Side-chain recognition of an Aeromonas double zinc ribbon protein by a helical minibinder

The target was a double zinc ribbon domain-containing protein from Aeromonas, or possibly one domain of it.

Target sequence: MDLTDTLLTLAGLITAGLILRNRALGQPDWEALPTLPEYLARHPDCVTGDDENARCHACGSDKVVFHPLTGVGDYRLRHTCLACGKILFRSRAIL

The binder was an 80-residue miniprotein.

Starting binder sequence: NRKKKLLYFMTVQLIFHFLYITIILIIIIEHDGDGDDDGEIIRRIKRIREIMKKIYYKIMGKYFSEEETEFNFKNFWDSL

Predicted complex (target, then binder):
């Protein structure tokens, strides 16, 4: 194997290892978050026109975004208010 | 629209992780060969981050607002 093949192989292994490590972490923290239906049951006034999103109960902002729990390759999503930074509810990436 | 947005996000994140790791490996190999000091390594990494930030914002702007892109880039960096 030449140097280029070695670098790409090593980079791929490190990337895969990081993805696997990240997926093993954080499950209890993610499971502690309500699902969207549970969140809206607690906060009926946070309903928006988007059935896959909600308003922040703390500040009232509708700028709520999704992002992976642990970064690359993680199907577990957190929904976070951009205005105040509070983590509100969870979902799964369905492709 | 969400399915495209999710697929695009996941693909970009994977490519950027792989690219960053590859670049870091190259820098480490060059450091061993050149004998660069630790301050030089840090400056090169900061420069790489700035370049990657510009490219990330340009690419992510197709489906994401500037505020979303800033948030996602910060989380990308924190995950490394």
């Amino acid at each position: 194997m030449d140097l280029t093949d070695t670098l790409l192989t090593l980079a791929g292994l490190i990337t895969a290892g990081l993805i696997l490590r990240n997926r093993a972490l954080g499950q209890p923290d993610w499971e502690a978050l309500p699902t969207l239906p549970e969140y809206l049951a607690r906060h009926p006034d946070c309903v928006t026109g988007d059935d896959e999103n909600a308003r922040c109960h703390a500040c009232g902002s509708d700028k709520v975004v999704f992002h992976p729990l642990t970064g690359v390759g993680d199907y577990r999503l957190r929904h976070t208010c951009l205005a105040c930074g509070k983590i509100l509810f969870r979902s799964r990436a369905i492709l | 629209n969400r399915k495209k947005k999710l697929l695009y996000f996941m693909t970009v994140q994977l490519i950027f992780h792989f690219l960053y790791i590859t670049i870091i490996l190259i820098i480490i190999i060059e450091h061993d060969g050149d004998g660069d000091d630790d301050g030089e390594i840090i400056r090169r990494i900061k420069r790489i981050r700035e370049i990657m930030k510009k490219i990330y914002y340009k690419i992510m702007g197709k489906y994401f607002s500037e505020e979303e892109t800033e948030f996602n880039f910060k989380n990308f960096w924190d995950s490394l």

The target's site combined a largely nonpolar helical face, running from L3 to I19, with a group of strands and loops. The strands supplied V65, F66, H67, P68, L77 and T80, while the loops supplied the charged E52 and K63, the stretch from T70 to Y75, L82, and the tail from A93 to L95. The binder's first helix lay across both regions, and its third helix sat against the strands.

All structures and binding effects described here were computed, and experiments might show otherwise. Each step introduced mutations into the template, meaning the best binder up to that point, and was judged against it.

Step 1. K3F/L25F was predicted to diminish binding. Both positions lay in the binder's first helix, where K3 had rested against target L95 and L25 against target L10, A11 and I14. The mutant could not be placed reliably on the target, so the fit of the two new rings was unknown, and neither could be singled out. The starting design remained the template.

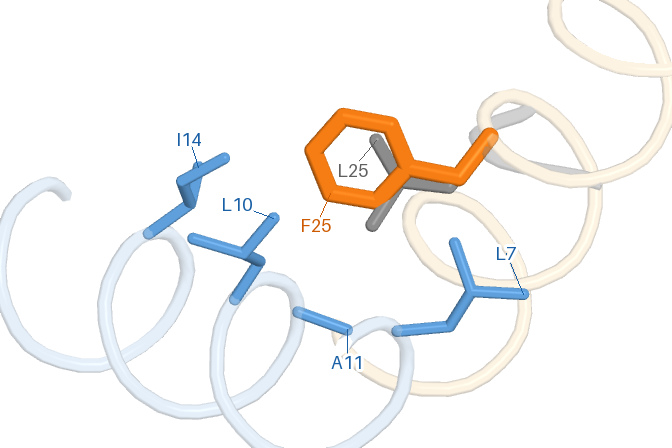
L25F beside target L7, L10, A11 and I14, with the old side chain in gray, the new one in orange and target residues in blue. In every panel, a dashed line is a polar contact in that particular model; some don't hold up in repeat predictions, and the text doesn't count them.

Step 2. With I21L/F71V, predicted affinity fell. Binder I21 had fitted against A11, I14 and T15 of the target helix, and F71, in the third helix, had covered target V65, H67, T80 and L82. Valine would be expected to span less of that patch, and leucine branches differently from isoleucine. No dependable complex emerged to test either idea, and the pair was dropped.

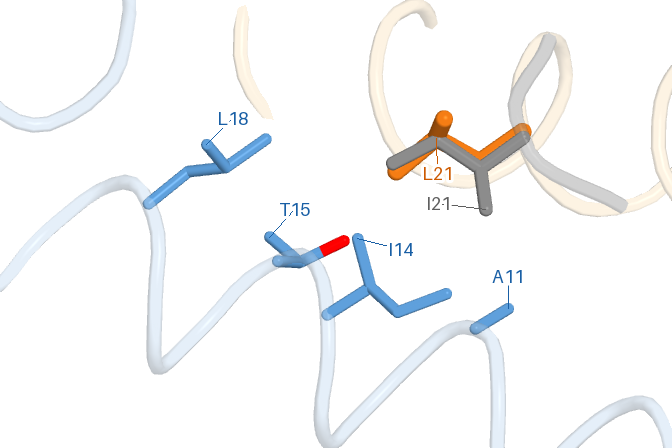
I21L with target A11, I14, T15 and L18.

Step 3. The third-helix pair E68D/N72M lowered predicted affinity and was set aside. Binder E68 had leaned on target V65, while N72 only grazed target F66 and H67. Aspartate keeps the charge of glutamate on a shorter arm, and methionine replaces an amide with a flexible nonpolar chain. The mutant's placement was too uncertain to show which change mattered.

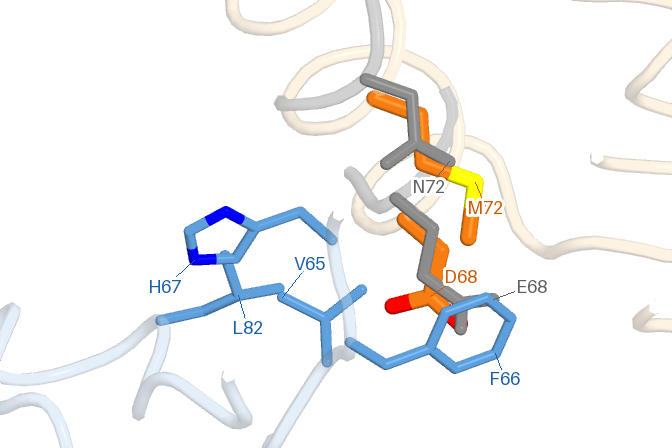
E68D and N72M near target V65, F66, H67 and L82.

Step 4. Q13K/E67A was predicted to diminish binding sharply. In the template, Q13 of the first helix had brushed target V72, and E67 of the third had formed a salt bridge with target K63. Alanine cannot make that bridge, and lysine would bring a charge near a nonpolar side chain. Either could have been costly, but there was no trustworthy bound model, and neither was kept.

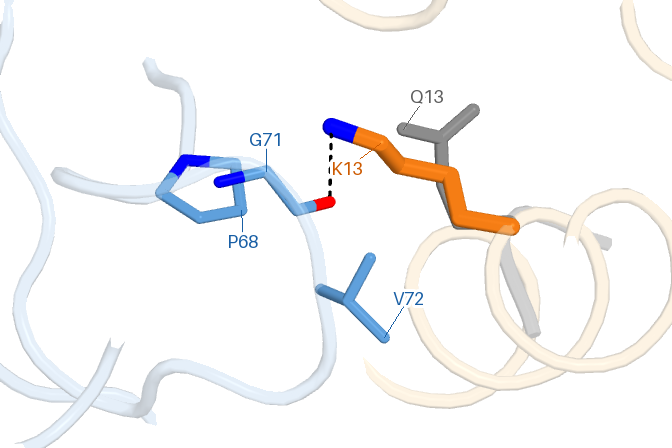
Q13K with target P68, G71 and V72.

Step 5. Predicted affinity fell with L25V/F71T, leaving the template unchanged. Binder L25 had met the target helix at L10, A11 and I14, and binder F71 had covered the patch around target V65. Both replacements were smaller and branched close to the backbone, a shape that helices tend to disfavor. Reduced packing was a plausible cause, though the mutant's position on the target remained unresolved.

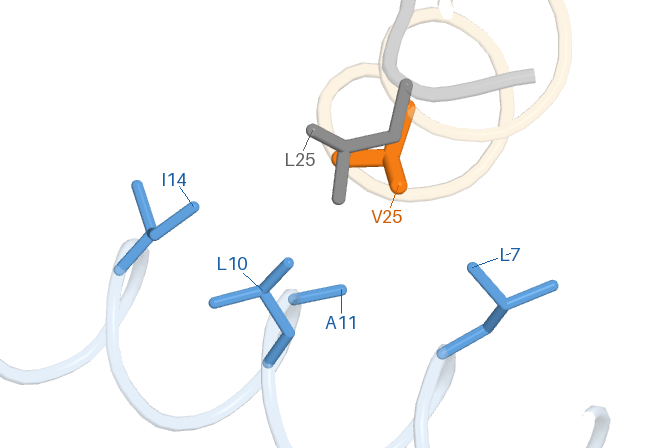
L25V facing target L7, L10, A11 and I14.

Step 6. F71Y, made alone, was predicted to diminish binding. It added only a hydroxyl to the binder ring that had lain against target V65, H67, T80 and L82, yet no convincing bound arrangement resulted. The patch may have lacked room or a hydrogen-bond partner for that group. The template retained phenylalanine.

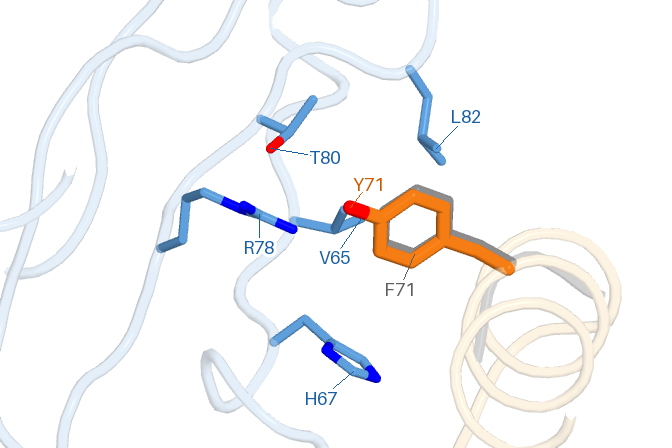
F71Y among target V65, H67, R78, T80 and L82.

Step 7. L6V/M10F, in the first helix, was predicted to boost binding. Binder M10 had packed only against target G73, whereas F10 reached G73, D74, Y75, L77 and A93. At binder position 6, valine kept leucine's contact with target F66 but gave up A93. The ring's wider coverage was the likelier source of the gain, although the mutations were not tested separately. Both entered the template.

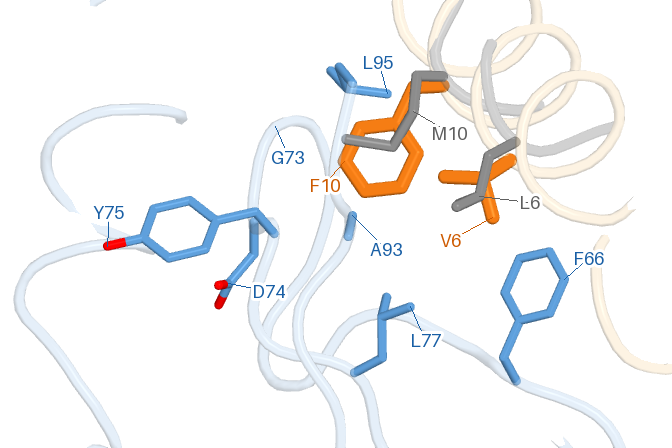
M10F and L6V with target F66, G73, D74, Y75, L77, A93 and L95.

Step 8. F9V/L25F brought a fall in predicted affinity. Binder F9 had packed against target F66 and P68, and valine held neither. F25 extended leucine's contacts with target L10 and A11 to include L7 and I14. Elsewhere, binder N75 gained a hydrogen bond to target H67, while F10 lost target L77. The added contacts apparently did not make up for the losses, and the pair was discarded.

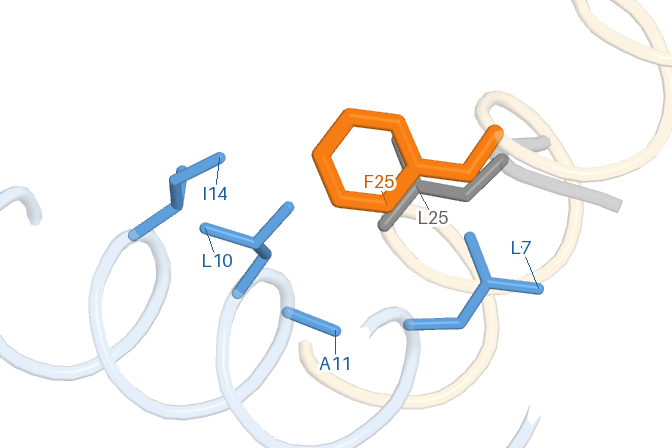
L25F against target L7, L10, A11 and I14.

Step 9. Under F10Y, predicted affinity fell. The binder's tyrosine formed a hydrogen bond to the backbone of target D74 and still touched G73 and D74, but it lost phenylalanine's packing on target Y75, L77 and A93. This suggested that nonpolar coverage was worth more here than a new polar bond. F10 stayed.

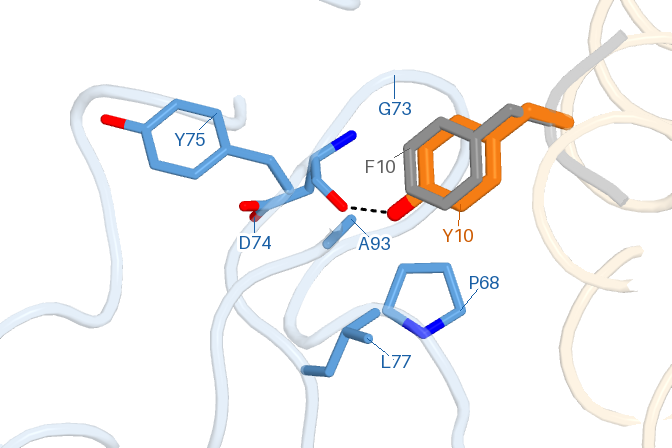
F10Y with target P68, G73, D74, Y75, L77 and A93.

Step 10. F64V/E67R caused a steep fall in predicted affinity and was rejected. Shrinking F64, in a binder loop, removed its packing on target F66. Reversing the charge at binder position 67 abolished the salt bridge to target K63, and the arginine instead packed on target L82 and hydrogen-bonded to its backbone. Binder R2 also left target E52. Both this step and step 4 had removed E67 at a large predicted cost, which implicated the bridge without isolating it.

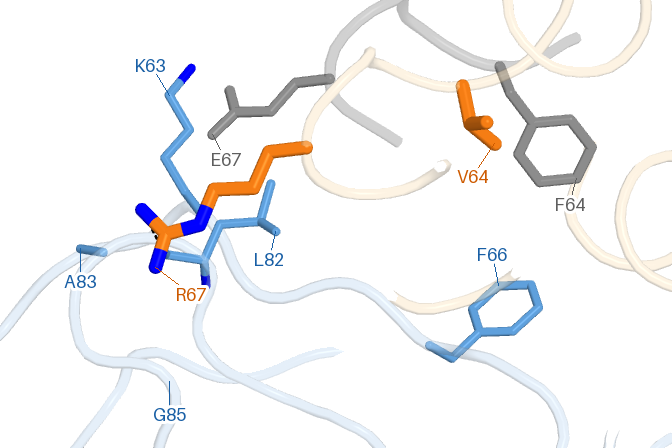
E67R and F64V with target K63, F66, L82, A83 and G85.

Step 11. K3L/F10W was predicted to diminish binding. Binder position 3 only skimmed the target's tail with either residue. W10 hydrogen-bonded to the backbone of target G71 and D74 and packed along V72 to D74, but gave up Y75, L77 and A93. Binder F9 and H17 lost contacts too. Like tyrosine, the larger ring seemed to trade nonpolar packing for backbone bonds, and the template was left as it stood.

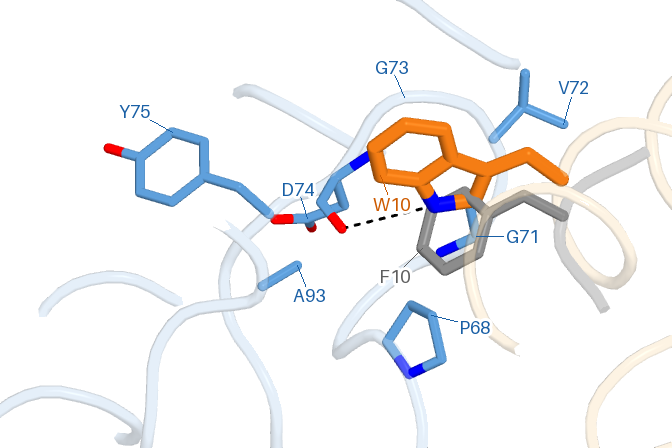
F10W with target P68, G71, V72, G73, D74, Y75 and A93.

Step 12. N72L was predicted to boost binding greatly and became part of the template. Asparagine in the binder's third helix had made only glancing contact with target F66, whereas leucine packed against target V65 and H67, beside binder F71. Smaller contacts shifted elsewhere in both directions. Leucine probably extended the nonpolar cover over this strand, and it also favors helices more than asparagine does. Methionine had not shown this benefit in step 3, but it has a different shape and came with E68D on an earlier template.

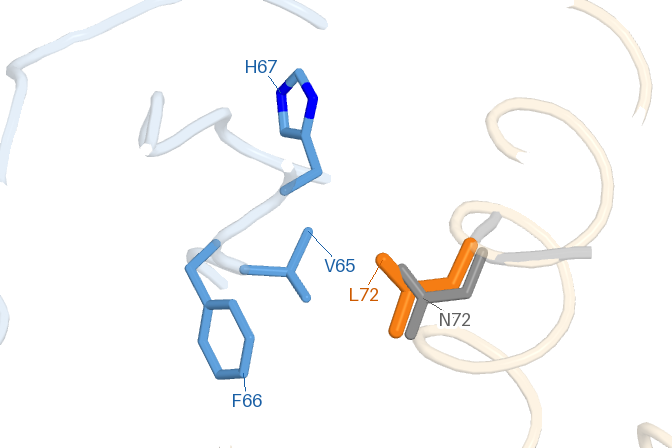
N72L beside target V65, F66 and H67.

Step 13. With L7K/F73W, predicted affinity rose, and both mutations were carried forward. Binder L7, in the first helix, had packed on target L95, which lysine scarcely reached. Position 73, in the third helix, had no lasting target contact before or after. Binder K5 regained target F66 while E68 lost target L82, but the contacts offered no clear explanation for the gain.

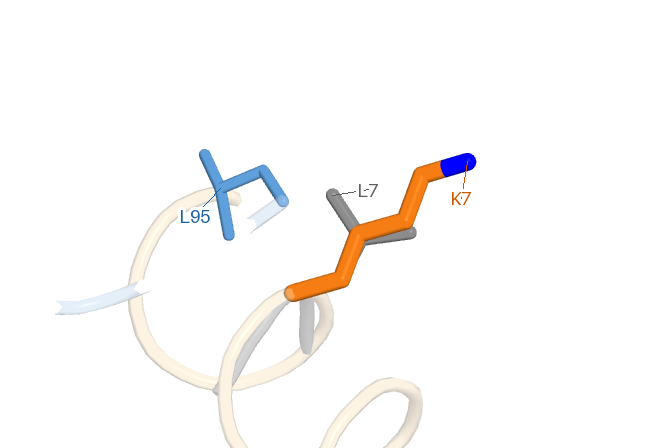
L7K near target L95.

Step 14. K3Q left predicted affinity essentially unchanged. The binder's lysine had been only in light contact with target I94 and L95, and glutamine made no persistent contact. The charge at this peripheral position appeared to matter little, and the template kept K3.

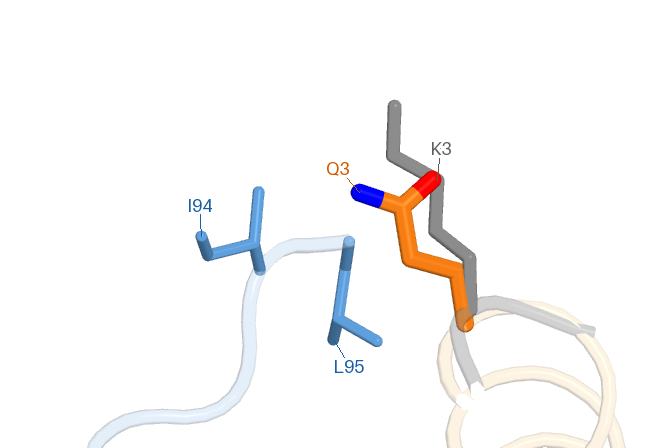
K3Q near target I94 and L95.

Step 15. F9H/S79N was predicted to diminish binding. Histidine at binder position 9 held on to target P68 but lost F66. Near the end of the third helix, N79 packed on target T70 and G71, which serine had hardly reached, and hydrogen-bonded to the T70 backbone. Binder F10 also slipped off target L77. As in step 8, replacing F9 accompanied a predicted loss despite gains elsewhere, and the pair was not adopted.

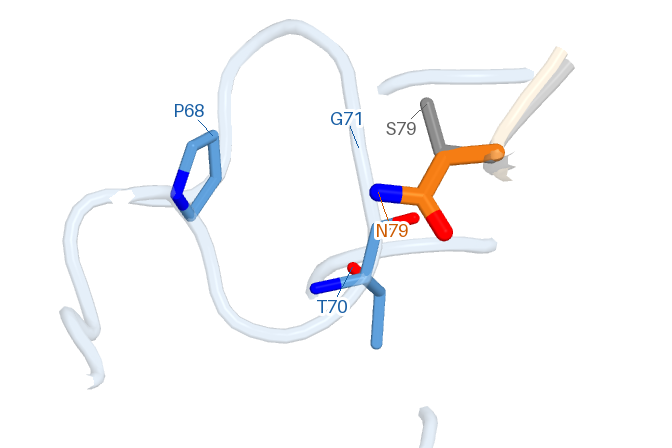
S79N with target P68, T70 and G71.

Step 16. Predicted affinity fell with F71L. Leucine preserved the binder's contacts with target V65 and L82 but missed H67 and T80, and neighboring binder L72 lost target V65. Together with the tyrosine result, and in keeping with the valine and threonine pairs, this suggested that the patch needed a broad, flat, wholly nonpolar side chain. F71 was retained.

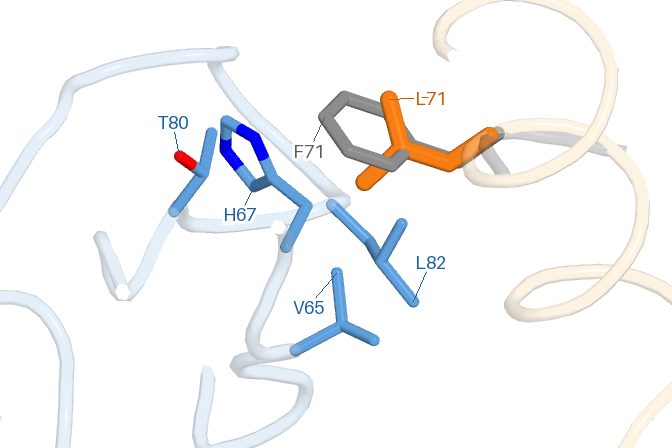
F71L with target V65, H67, T80 and L82.

Step 17. R2L made no appreciable difference to predicted binding. At the start of the binder's first helix, arginine had formed a salt bridge with target E52 and a hydrogen bond to its backbone. Leucine gave up both but packed against target E52 and F66. Nonpolar contact may have offset polar bonds that were worth little in an exposed setting. R2 remained in the template.

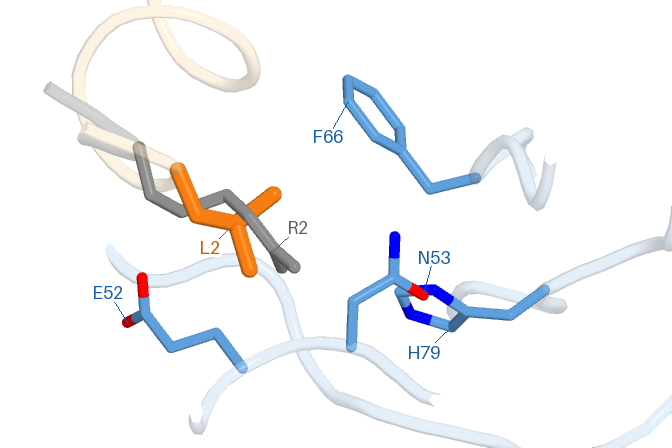
R2L with target E52, N53, F66 and H79.

Step 18. After R2K/F18L, predicted affinity held about level, so the template stood. Binder K2 still touched target E52 but formed its salt bridge with target D50. Midway along the first helix, F18 had covered target L8, A11 and G12, whereas leucine met T15 instead. Both positions seemed able to use alternative partners, though opposing effects could have cancelled.

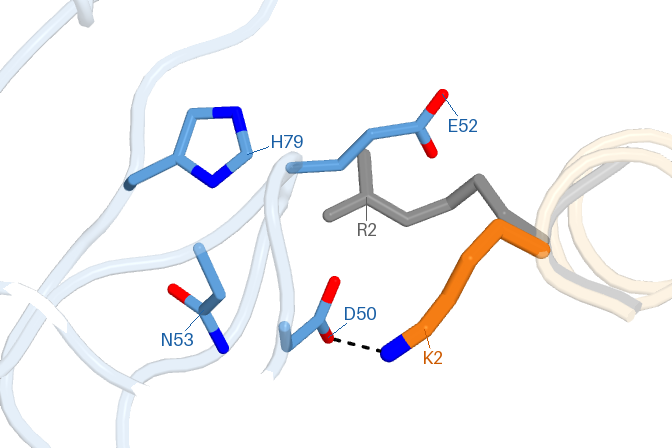
R2K with target D50, E52, N53 and H79.

Step 19. H17L/F64Y was predicted neither to boost nor to diminish binding noticeably. Leucine at binder position 17 kept histidine's contacts with target T15 and V72 and added L18. Binder Y64 only brushed target F66, on which phenylalanine had packed, and binder F9 lost F66 as well. Gains and losses may have balanced, and neither mutation was kept.

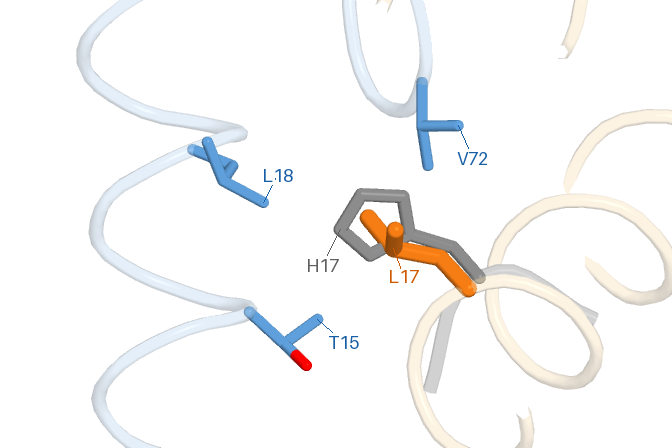
H17L with target T15, L18 and V72.

The best design overall was the template from step 13, carrying L6V/L7K/M10F/N72L/F73W. Its predicted affinity was far above that of the starting design, and its interface was modelled with confidence.

Final binder sequence: NRKKKVKYFFTVQLIFHFLYITIILIIIIEHDGDGDDDGEIIRRIKRIREIMKKIYYKIMGKYFSEEETEFLWKNFWDSL

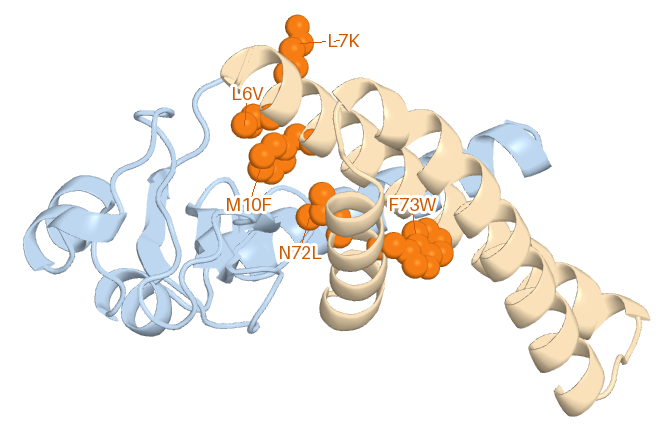
The final complex, with the target in pale blue, the binder in pale orange and side chains that differ from the start as orange spheres.

For this target, the predictions favored close nonpolar packing on the strands and their neighboring loops. The clearest preferences in the binder were phenylalanine at 71 over target V65, H67, T80 and L82, leucine at 72 against target V65 and H67, and phenylalanine at 10 reaching target Y75, L77 and A93. Evidence from paired mutations also supported phenylalanine at 9 against target F66 and P68, and glutamate at 67 opposite target K63. Binder F18, I21, L25 and I29 supplied nonpolar cover for the target helix, although their individual contributions were not established. Binder positions 2 and 3 tolerated substitution, as 17 and 18 appeared to.

The predictions disfavored smaller side chains at binder positions 9 and 71, tyrosine at 10 or 71, tryptophan at 10, and loss or reversal of the charge at 67, with the caveat that several of these changes were tested only in pairs. Wherever a new hydrogen bond to the target's backbone came with lost nonpolar packing, the predictions favored keeping the packing.